Shaping a minibinder against FliT

The surface in question is a set of helices on the flagellar protein FliT from Caloramator, where leucines and phenylalanines sit among charged and polar side chains. A 90-residue minibinder lies across it. Every structure and outcome here comes from computation, and none from experiment.

Target sequence: MDAFDILAQYKNISLEILKALSDDEFDNLDTLLDKRQALIDILNNKNKNQIKKIIEDLNLLELETKIQNLLNEKLQSLRNQLKNFNEKKSAAKAYTNKENLDSIFLNKKF

Starting binder: MREEEREERRRIRRKLYKLLRALYQYAVILARVFGEGPEEIEAFKAQIRSMVAAVEEEEDDDDDDEEDEEEEEYLESQESKFPKLLKKFQ

Folding the sequences together gives this model.
């Protein structure tokens, strides 16, 4: 399987992940992540310029950004729900959930 | 804590583990596929490590102690995935 075929399948699975997150259907998410990880594991990184061009041609960076934004939104929502059960401990972390993920991208703390 | 509330919290915790795993896979993707620098990757790994620890600690604090065999099976399956994934990036 060459790099284009791997990254094309990676794109298809990433679209499934995006749809699952949009629909709040988390039951199959582990399976989708397992499939995506297997593709990453077999990807041969010897030719980084070729991989970079395929990423651009398939628009994978934009797709991954959409997934990350939706993940942040769902994480914030779920941590807020968990806060209702663990008032003092989780409250501080739930308030900064979006800020925590921004910190990850900007190398800041949560 | 009521049994209904405990079951709902377990459902939310399981969803959180799945989302945190998805976020952790992003760290793998940044390193392997998109070629991000080590500073961003180390910060990301540290953040995810902290989030995983927080979810595990909440499990310990609330434990009614006894007979949530389904929750323990789920958490055991997630523990095998998270520690291995985090170890890969250490």

Each step alters the reference, meaning the best design so far. FliT residues are marked "target"; all others belong to the binder and lie in its first helix unless placed elsewhere.

What follows from R9→L, K18→P, R21→K and, in the second helix, E58→V? R9 touches target L82 and F85, K18 target F26, D27 and D30, and E58 target L82. R21 forms salt bridges with target D30 and D34.

Prediction: The set is tolerated, and the reference stays. K21 keeps the bridges, while P18 loses the backbone hydrogen bonds of K18 but rests on target F26 and L29. Gains and losses may cancel.

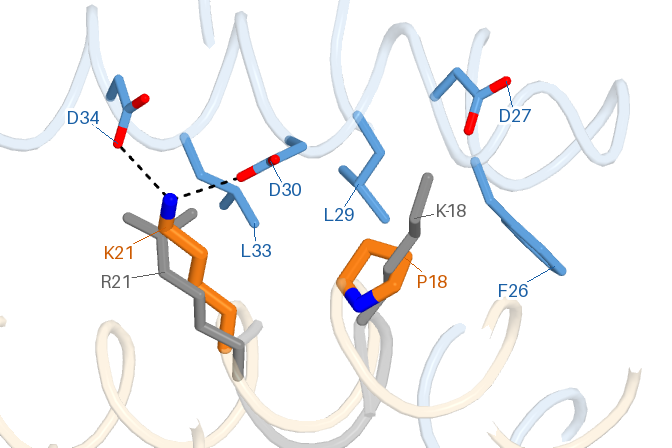
K18→P and R21→K near target F26, D30 and D34, with old side chains gray, new ones orange and target residues blue. Here and below, any dashes link polar atoms that lie close in one sampled model; the discussion ignores those that don't recur across predictions.

What about E8→L, L19→Q, Q25→M and second-helix F44→L? E8 touches target F85, L19 nestles among target F26, L71, K74, L75 and L78, and Q25 hydrogen-bonds to target L33 and R36. F44 makes no lasting contact.

Prediction: Binding is greatly reduced in the model, which cannot place the binder reliably. A polar glutamine in a greasy pocket is a plausible cause, though not isolated.

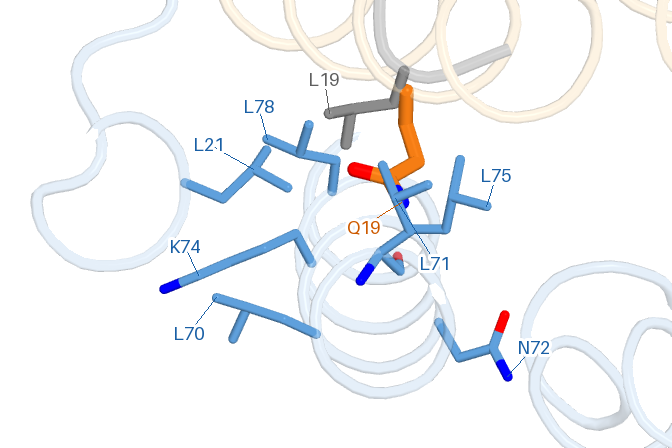
L19→Q, overlaid on the earlier pose, near target L71, L75 and L78.

How does K18→A fare alone? The lysine lies against target F26 and D30 and hydrogen-bonds to the backbone of target F26 and D27.

Prediction: It is expected to be damaging. Alanine touches only target L29, and the binder shifts. Lost hydrogen bonds cannot be the whole story, since the tolerated proline variant lacks them too.

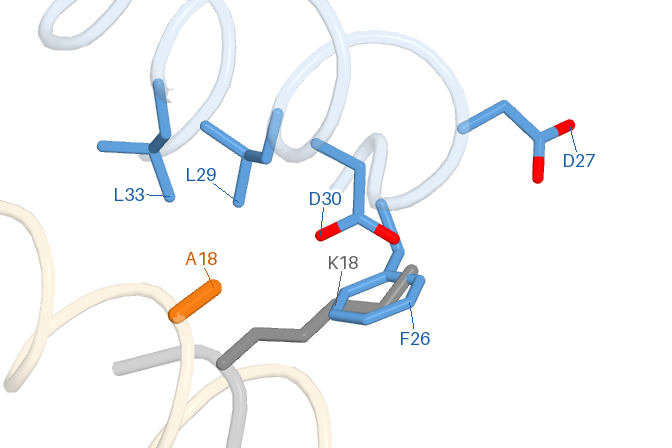
K18→A near target F26, L29 and D30.

Now take K18→L at that same site, with R9→Y beside target L82 and F85, and S50→F, which has no stable contact from the second helix. What happens?

Prediction: Modelled binding is reduced. Y9 keeps its neighbours, L18 meets target L29, D30 and L33, and the shifted binder loses R21's bonds to target D30. Like alanine, leucine misses target F26, which lysine and proline both touch, so that contact may matter.

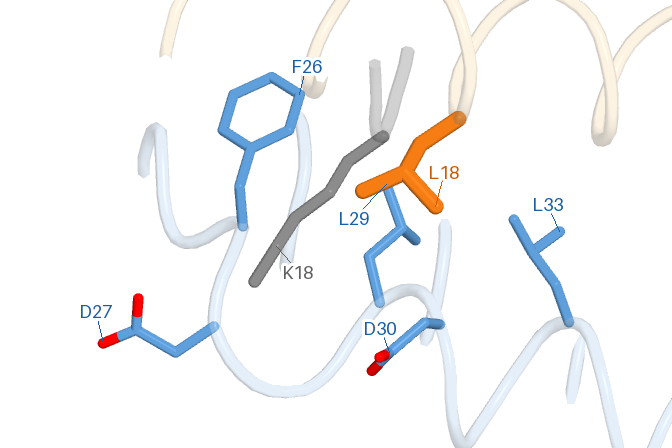
K18→L near target F26, L29, D30 and L33.

What does L19→Y do in the pocket lined by target F26, L71, L75 and L78?

Prediction: This single change is predicted to be severely damaging, leaving no dependable pose. The pocket probably suits leucine better than a large ring with a polar tip.

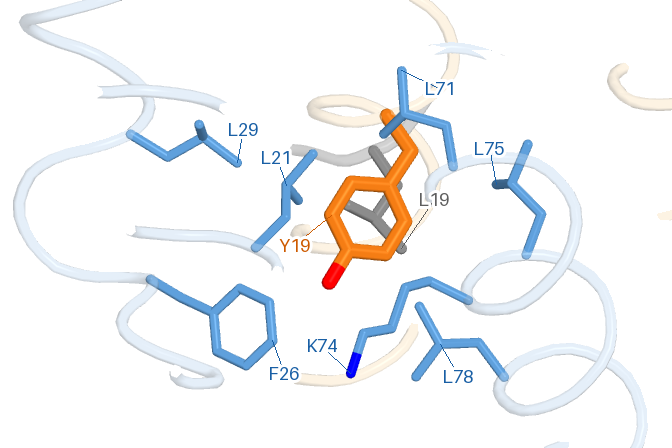
L19→Y among target F26, L71, L75 and L78.

Consider K15→Q, L30→R, D65→G in a loop and E69→L in the third helix. Only K15 has steady partners, target F26 and L78. Which way does it go?

Prediction: The combination is predicted to be advantageous and becomes the reference. Q15 keeps target F26, and the other changed residues still make no steady contact. Elsewhere Q25 gains a hydrogen bond to target Q37, and E58 bonds to target R79 and N86. The benefit may be indirect, and no single change can claim it.

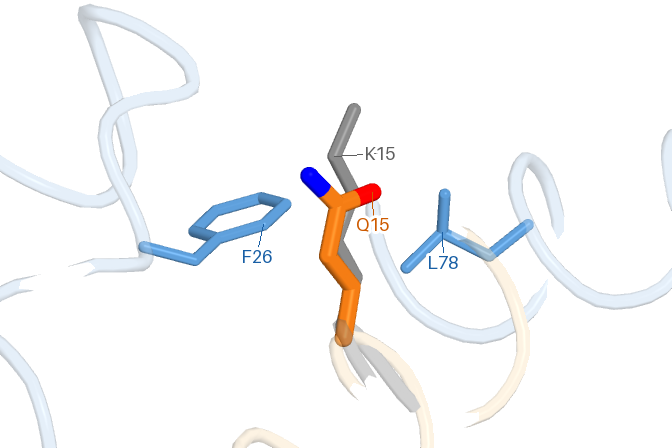
K15→Q beside target F26 and L78.

And E5→F, L19→Y and I29→K together? E5 touches target F85, L19 fills its pocket, and I29 leans on target Y10 and I40.

Prediction: Predicted binding is sharply reduced, with no trustworthy placement. L19→Y does as much alone, so we learn little about its companions.

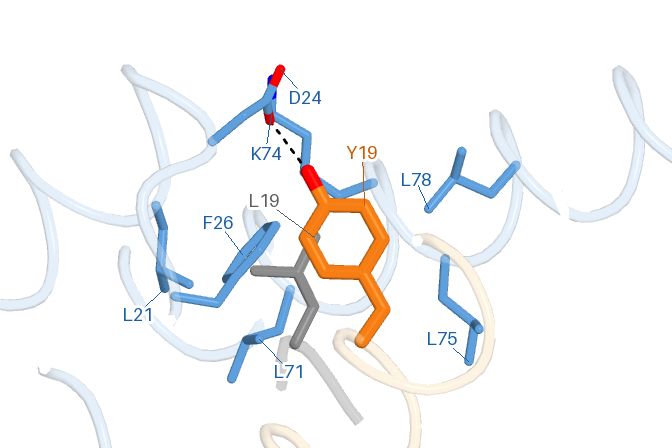
L19→Y near target F26, K74 and L78.

Suppose I29→K, at target Y10 and I40, comes with E8→I, R21→I and M1→W in the opening loop. E8 touches target F85, R21 bridges target D30 and D34, and M1 meets target K89. What then?

Prediction: The model finds this highly damaging, and the pose becomes uncertain. Removing salt bridges and putting charge on a nonpolar patch could both contribute.

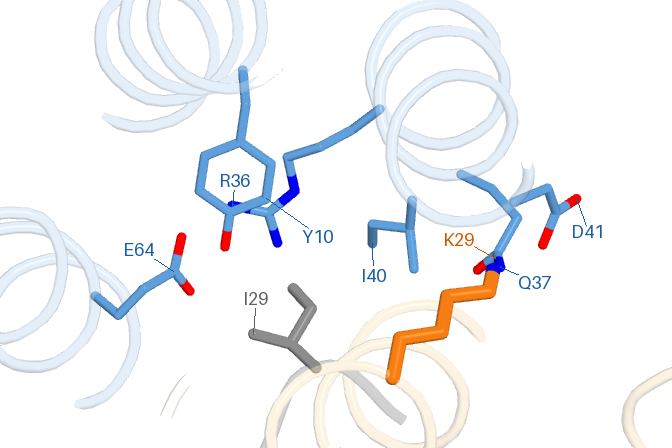
I29→K, overlaid on the earlier pose, near target Y10 and I40.

What of R9→L by itself? The arginine lies on target L82 and F85, close to target K89.

Prediction: Computed binding is improved, giving a new reference. Leucine keeps target F85, and Q15 now reaches target L78. The likely gain is nonpolar packing on the ring without repulsion from the target's lysine.

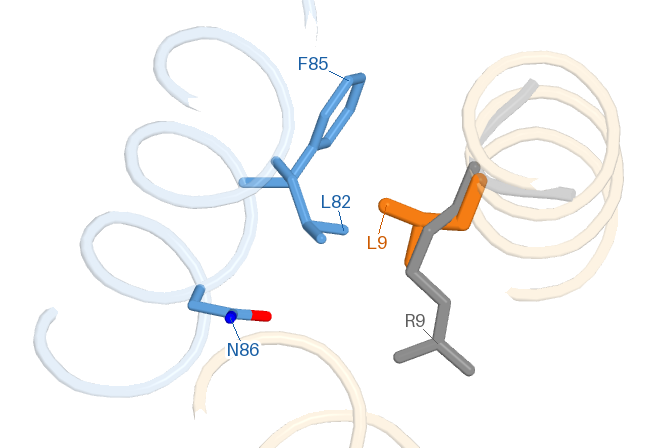
R9→L beside target L82 and F85.

How do Q15→F, Y26→R and second-helix V55→Q and E58→D fare? Q15 touches target F26 and L78, Y26 target E64 and Q68, and E58 target L82 and N86. V55 grazes target R79 and L82.

Prediction: Together they are predicted to be damaging. F15 keeps its partners and R26 gains a salt bridge with target E64, but the shorter D58 scarcely reaches FliT. L16 loses target L78 and L19 loses target L71, so poorer packing may outweigh the bridge.

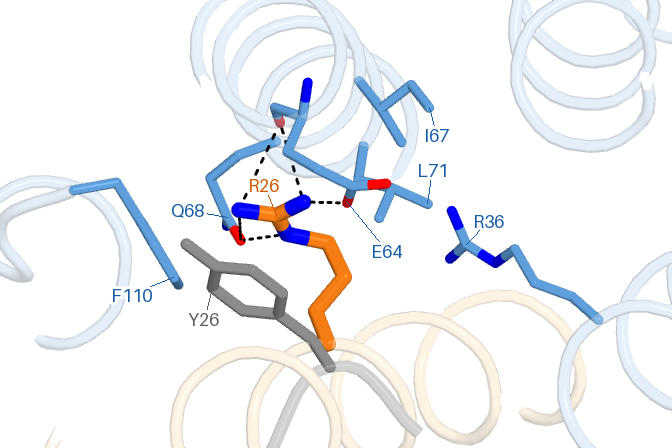
Y26→R near target E64 and Q68.

Next come Y26→Q, V28→M and F34→Y. Y26 rests on target E64 and Q68, V28 brushes target Q37 and I40, and F34 lies on target I55, L61 and E64. What is the effect?

Prediction: Modelled binding is essentially unchanged, so the reference stands. Q26 hydrogen-bonds to target E64, M28 meets target I40, and Y34 bonds to the backbone of target L60 and L61. This end seems to accept varied chemistry.

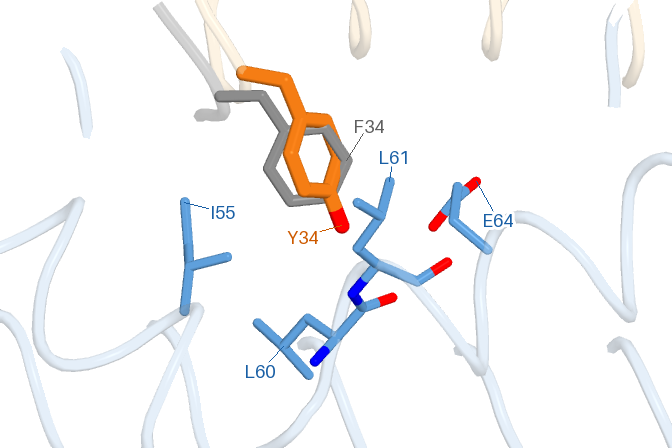
F34→Y near target I55, L60 and L61.

What happens with L23→F, where the leucine touches target L71?

Prediction: The change is expected to be damaging, although the ring adds contact with target N72 and L75. The contacts do not explain the loss; crowding is one possibility.

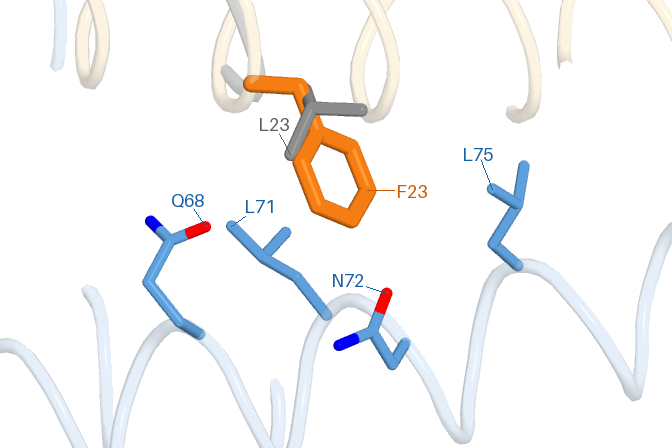
L23→F near target L71, N72 and L75.

What about L16→F, L23→P and V28→F? L16 touches target L78, L23 touches target L71, and V28 skims target Q37 and I40.

Prediction: Predicted binding is heavily reduced. F16 adds target L75 and F28 settles on target I40, but L19 loses target L78 and K18 its salt bridge to target D30. Proline may distort the helix, though the blame cannot be separated.

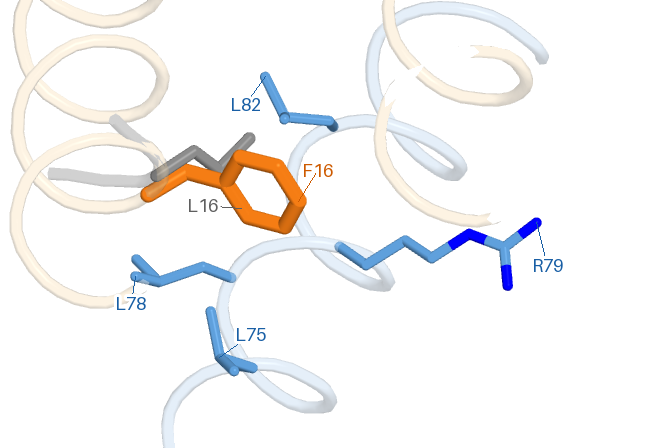
L16→F near target L75 and L78.

Where do E8→D, L16→F, R21→V and Y26→E lead? E8 now has no steady partner, L16 touches target L78, R21 bridges target D30 and D34, and Y26 lies on target E64 and Q68.

Prediction: In the model the set is damaging. F16 spreads across more of the target helix, but V21 loses its hold on FliT. E26 pairs with target R36 while sitting near the like-charged target E64. Lost bridges and repulsion are plausible causes.

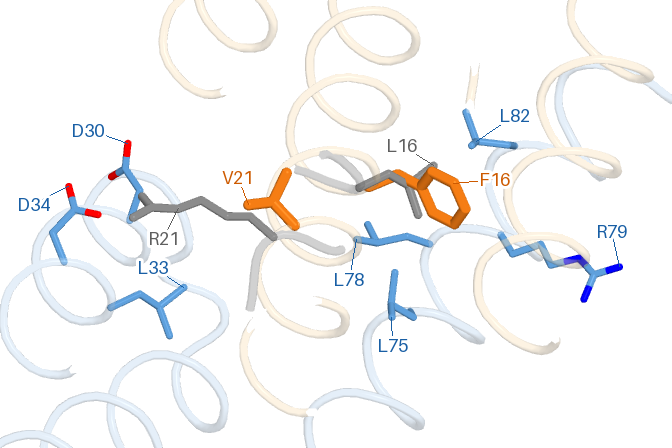
L16→F and R21→V near target D30, D34, L75 and L78.

What does R21→K do alone? Besides its salt bridges, the arginine hydrogen-bonds to the backbone of target D30 and lies on target L33.

Prediction: Computed binding is greatly reduced. Lysine only grazes target D30, and the binder shifts. Arginine's broad tip probably holds both acids more reliably. Lysine keeps the bridges in the first step, among other changes, so context seems to matter.

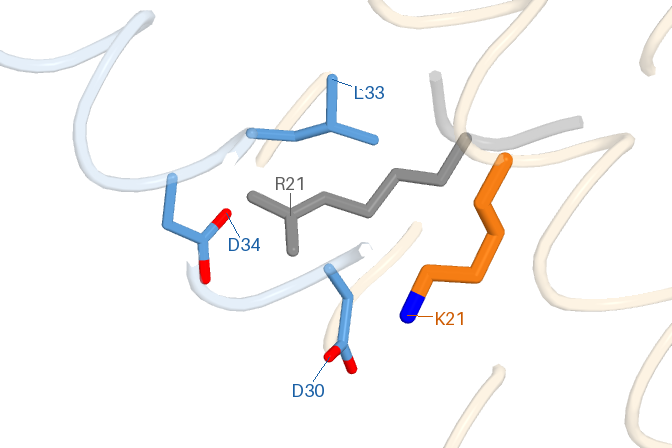
R21→K near target D30, L33 and D34.

How about E8→S with second-helix A54→E and E58→R? E8 lacks a steady partner, A54 just reaches target R79, and E58 meets target L82 and N86.

Prediction: The trio is predicted to be advantageous and takes over as the reference. S8 touches target F85, E54 forms a salt bridge with target R79, and R58 lies along target L82 and N86. The new charge pair may help, but it is not tested alone.

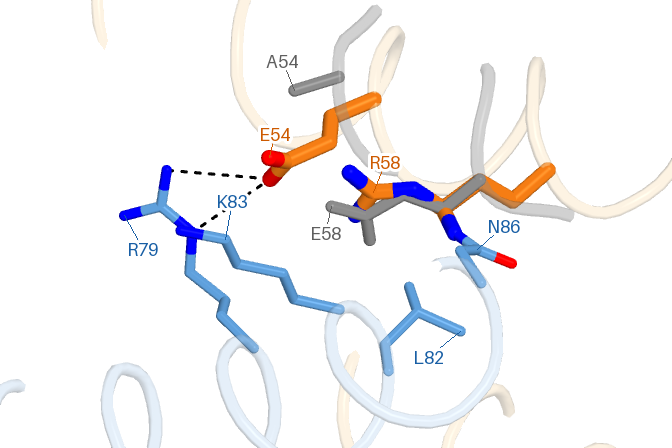
A54→E and E58→R near target R79, L82 and N86, with the old binder overlaid on the new pose.

What comes of L9→M, Q15→R and L16→I? L9 touches target F85, Q15 target F26 and L78, and L16 target L78 and L82.

Prediction: Expected binding is reduced. M9 adds target L82, R15 keeps its partners, and I16 trades target L82 for target L75 and R79. L19 loses target L78, hinting that the pocket fits less well.

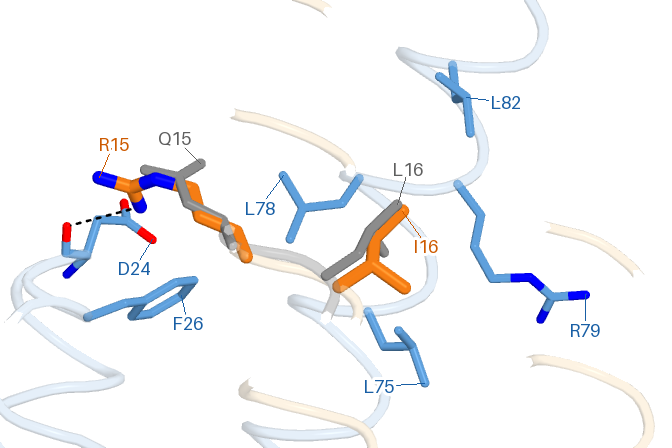
L16→I and Q15→R near target F26, L75 and L78.

How does L23→F behave in this reference, where leucine touches target L71 and L75?

Prediction: Here it is predicted to be strongly damaging. The ring adds target Q68 and N72, but L20 loses target L75. With both attempts unfavorable, the ring is probably too bulky for this site.

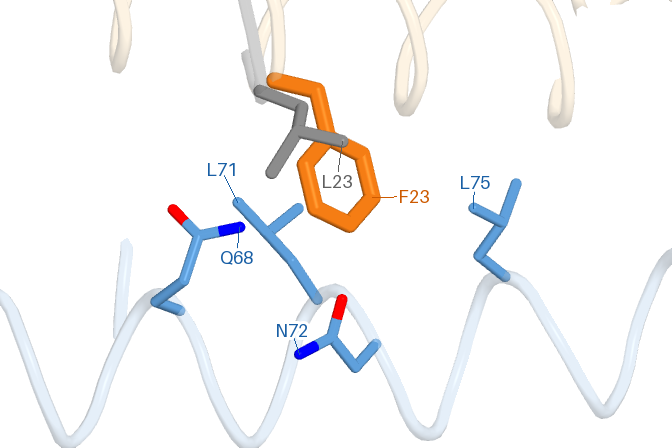
L23→F among target Q68, L71, N72 and L75.

The best design carries E8→S, R9→L, K15→Q, L30→R, A54→E, E58→R, D65→G and E69→L. Its modelled interface is confident, and its predicted binding is greatly improved over the start.

Final binder: MREEERESLRRIRRQLYKLLRALYQYAVIRARVFGEGPEEIEAFKAQIRSMVAEVEEREDDDDDGEEDLEEEEYLESQESKFPKLLKKFQ

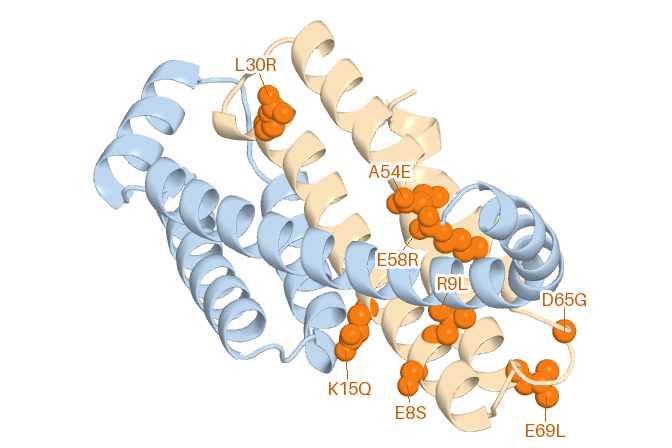
The final complex, with the target pale blue, the binder pale orange and changed side chains as orange spheres.

So what does FliT want? The predictions favor leucines at binder positions 19 and 23 against the nonpolar patch around target L71 and L75, and disfavor the aromatic rings tried at both. Leucine at 16 and isoleucine at 29 are also worth keeping, though their replacements are only tested in groups.

Beside that patch, the predictions favor arginine at 21 for target D30 and D34, and lysine at 18 for target F26 and D30, with Q25 supplying hydrogen bonds to target R36 and Q37. At 9, leucine on target F85 is preferred to a positive charge near target K89. Glutamate at 54, facing target R79, and arginine at 58 are favored as part of a group, while positions 26, 28 and 34 allow some variation. Avoid enlarging side chains merely to add contacts: on this surface, the predictions favor a good fit over extra bulk.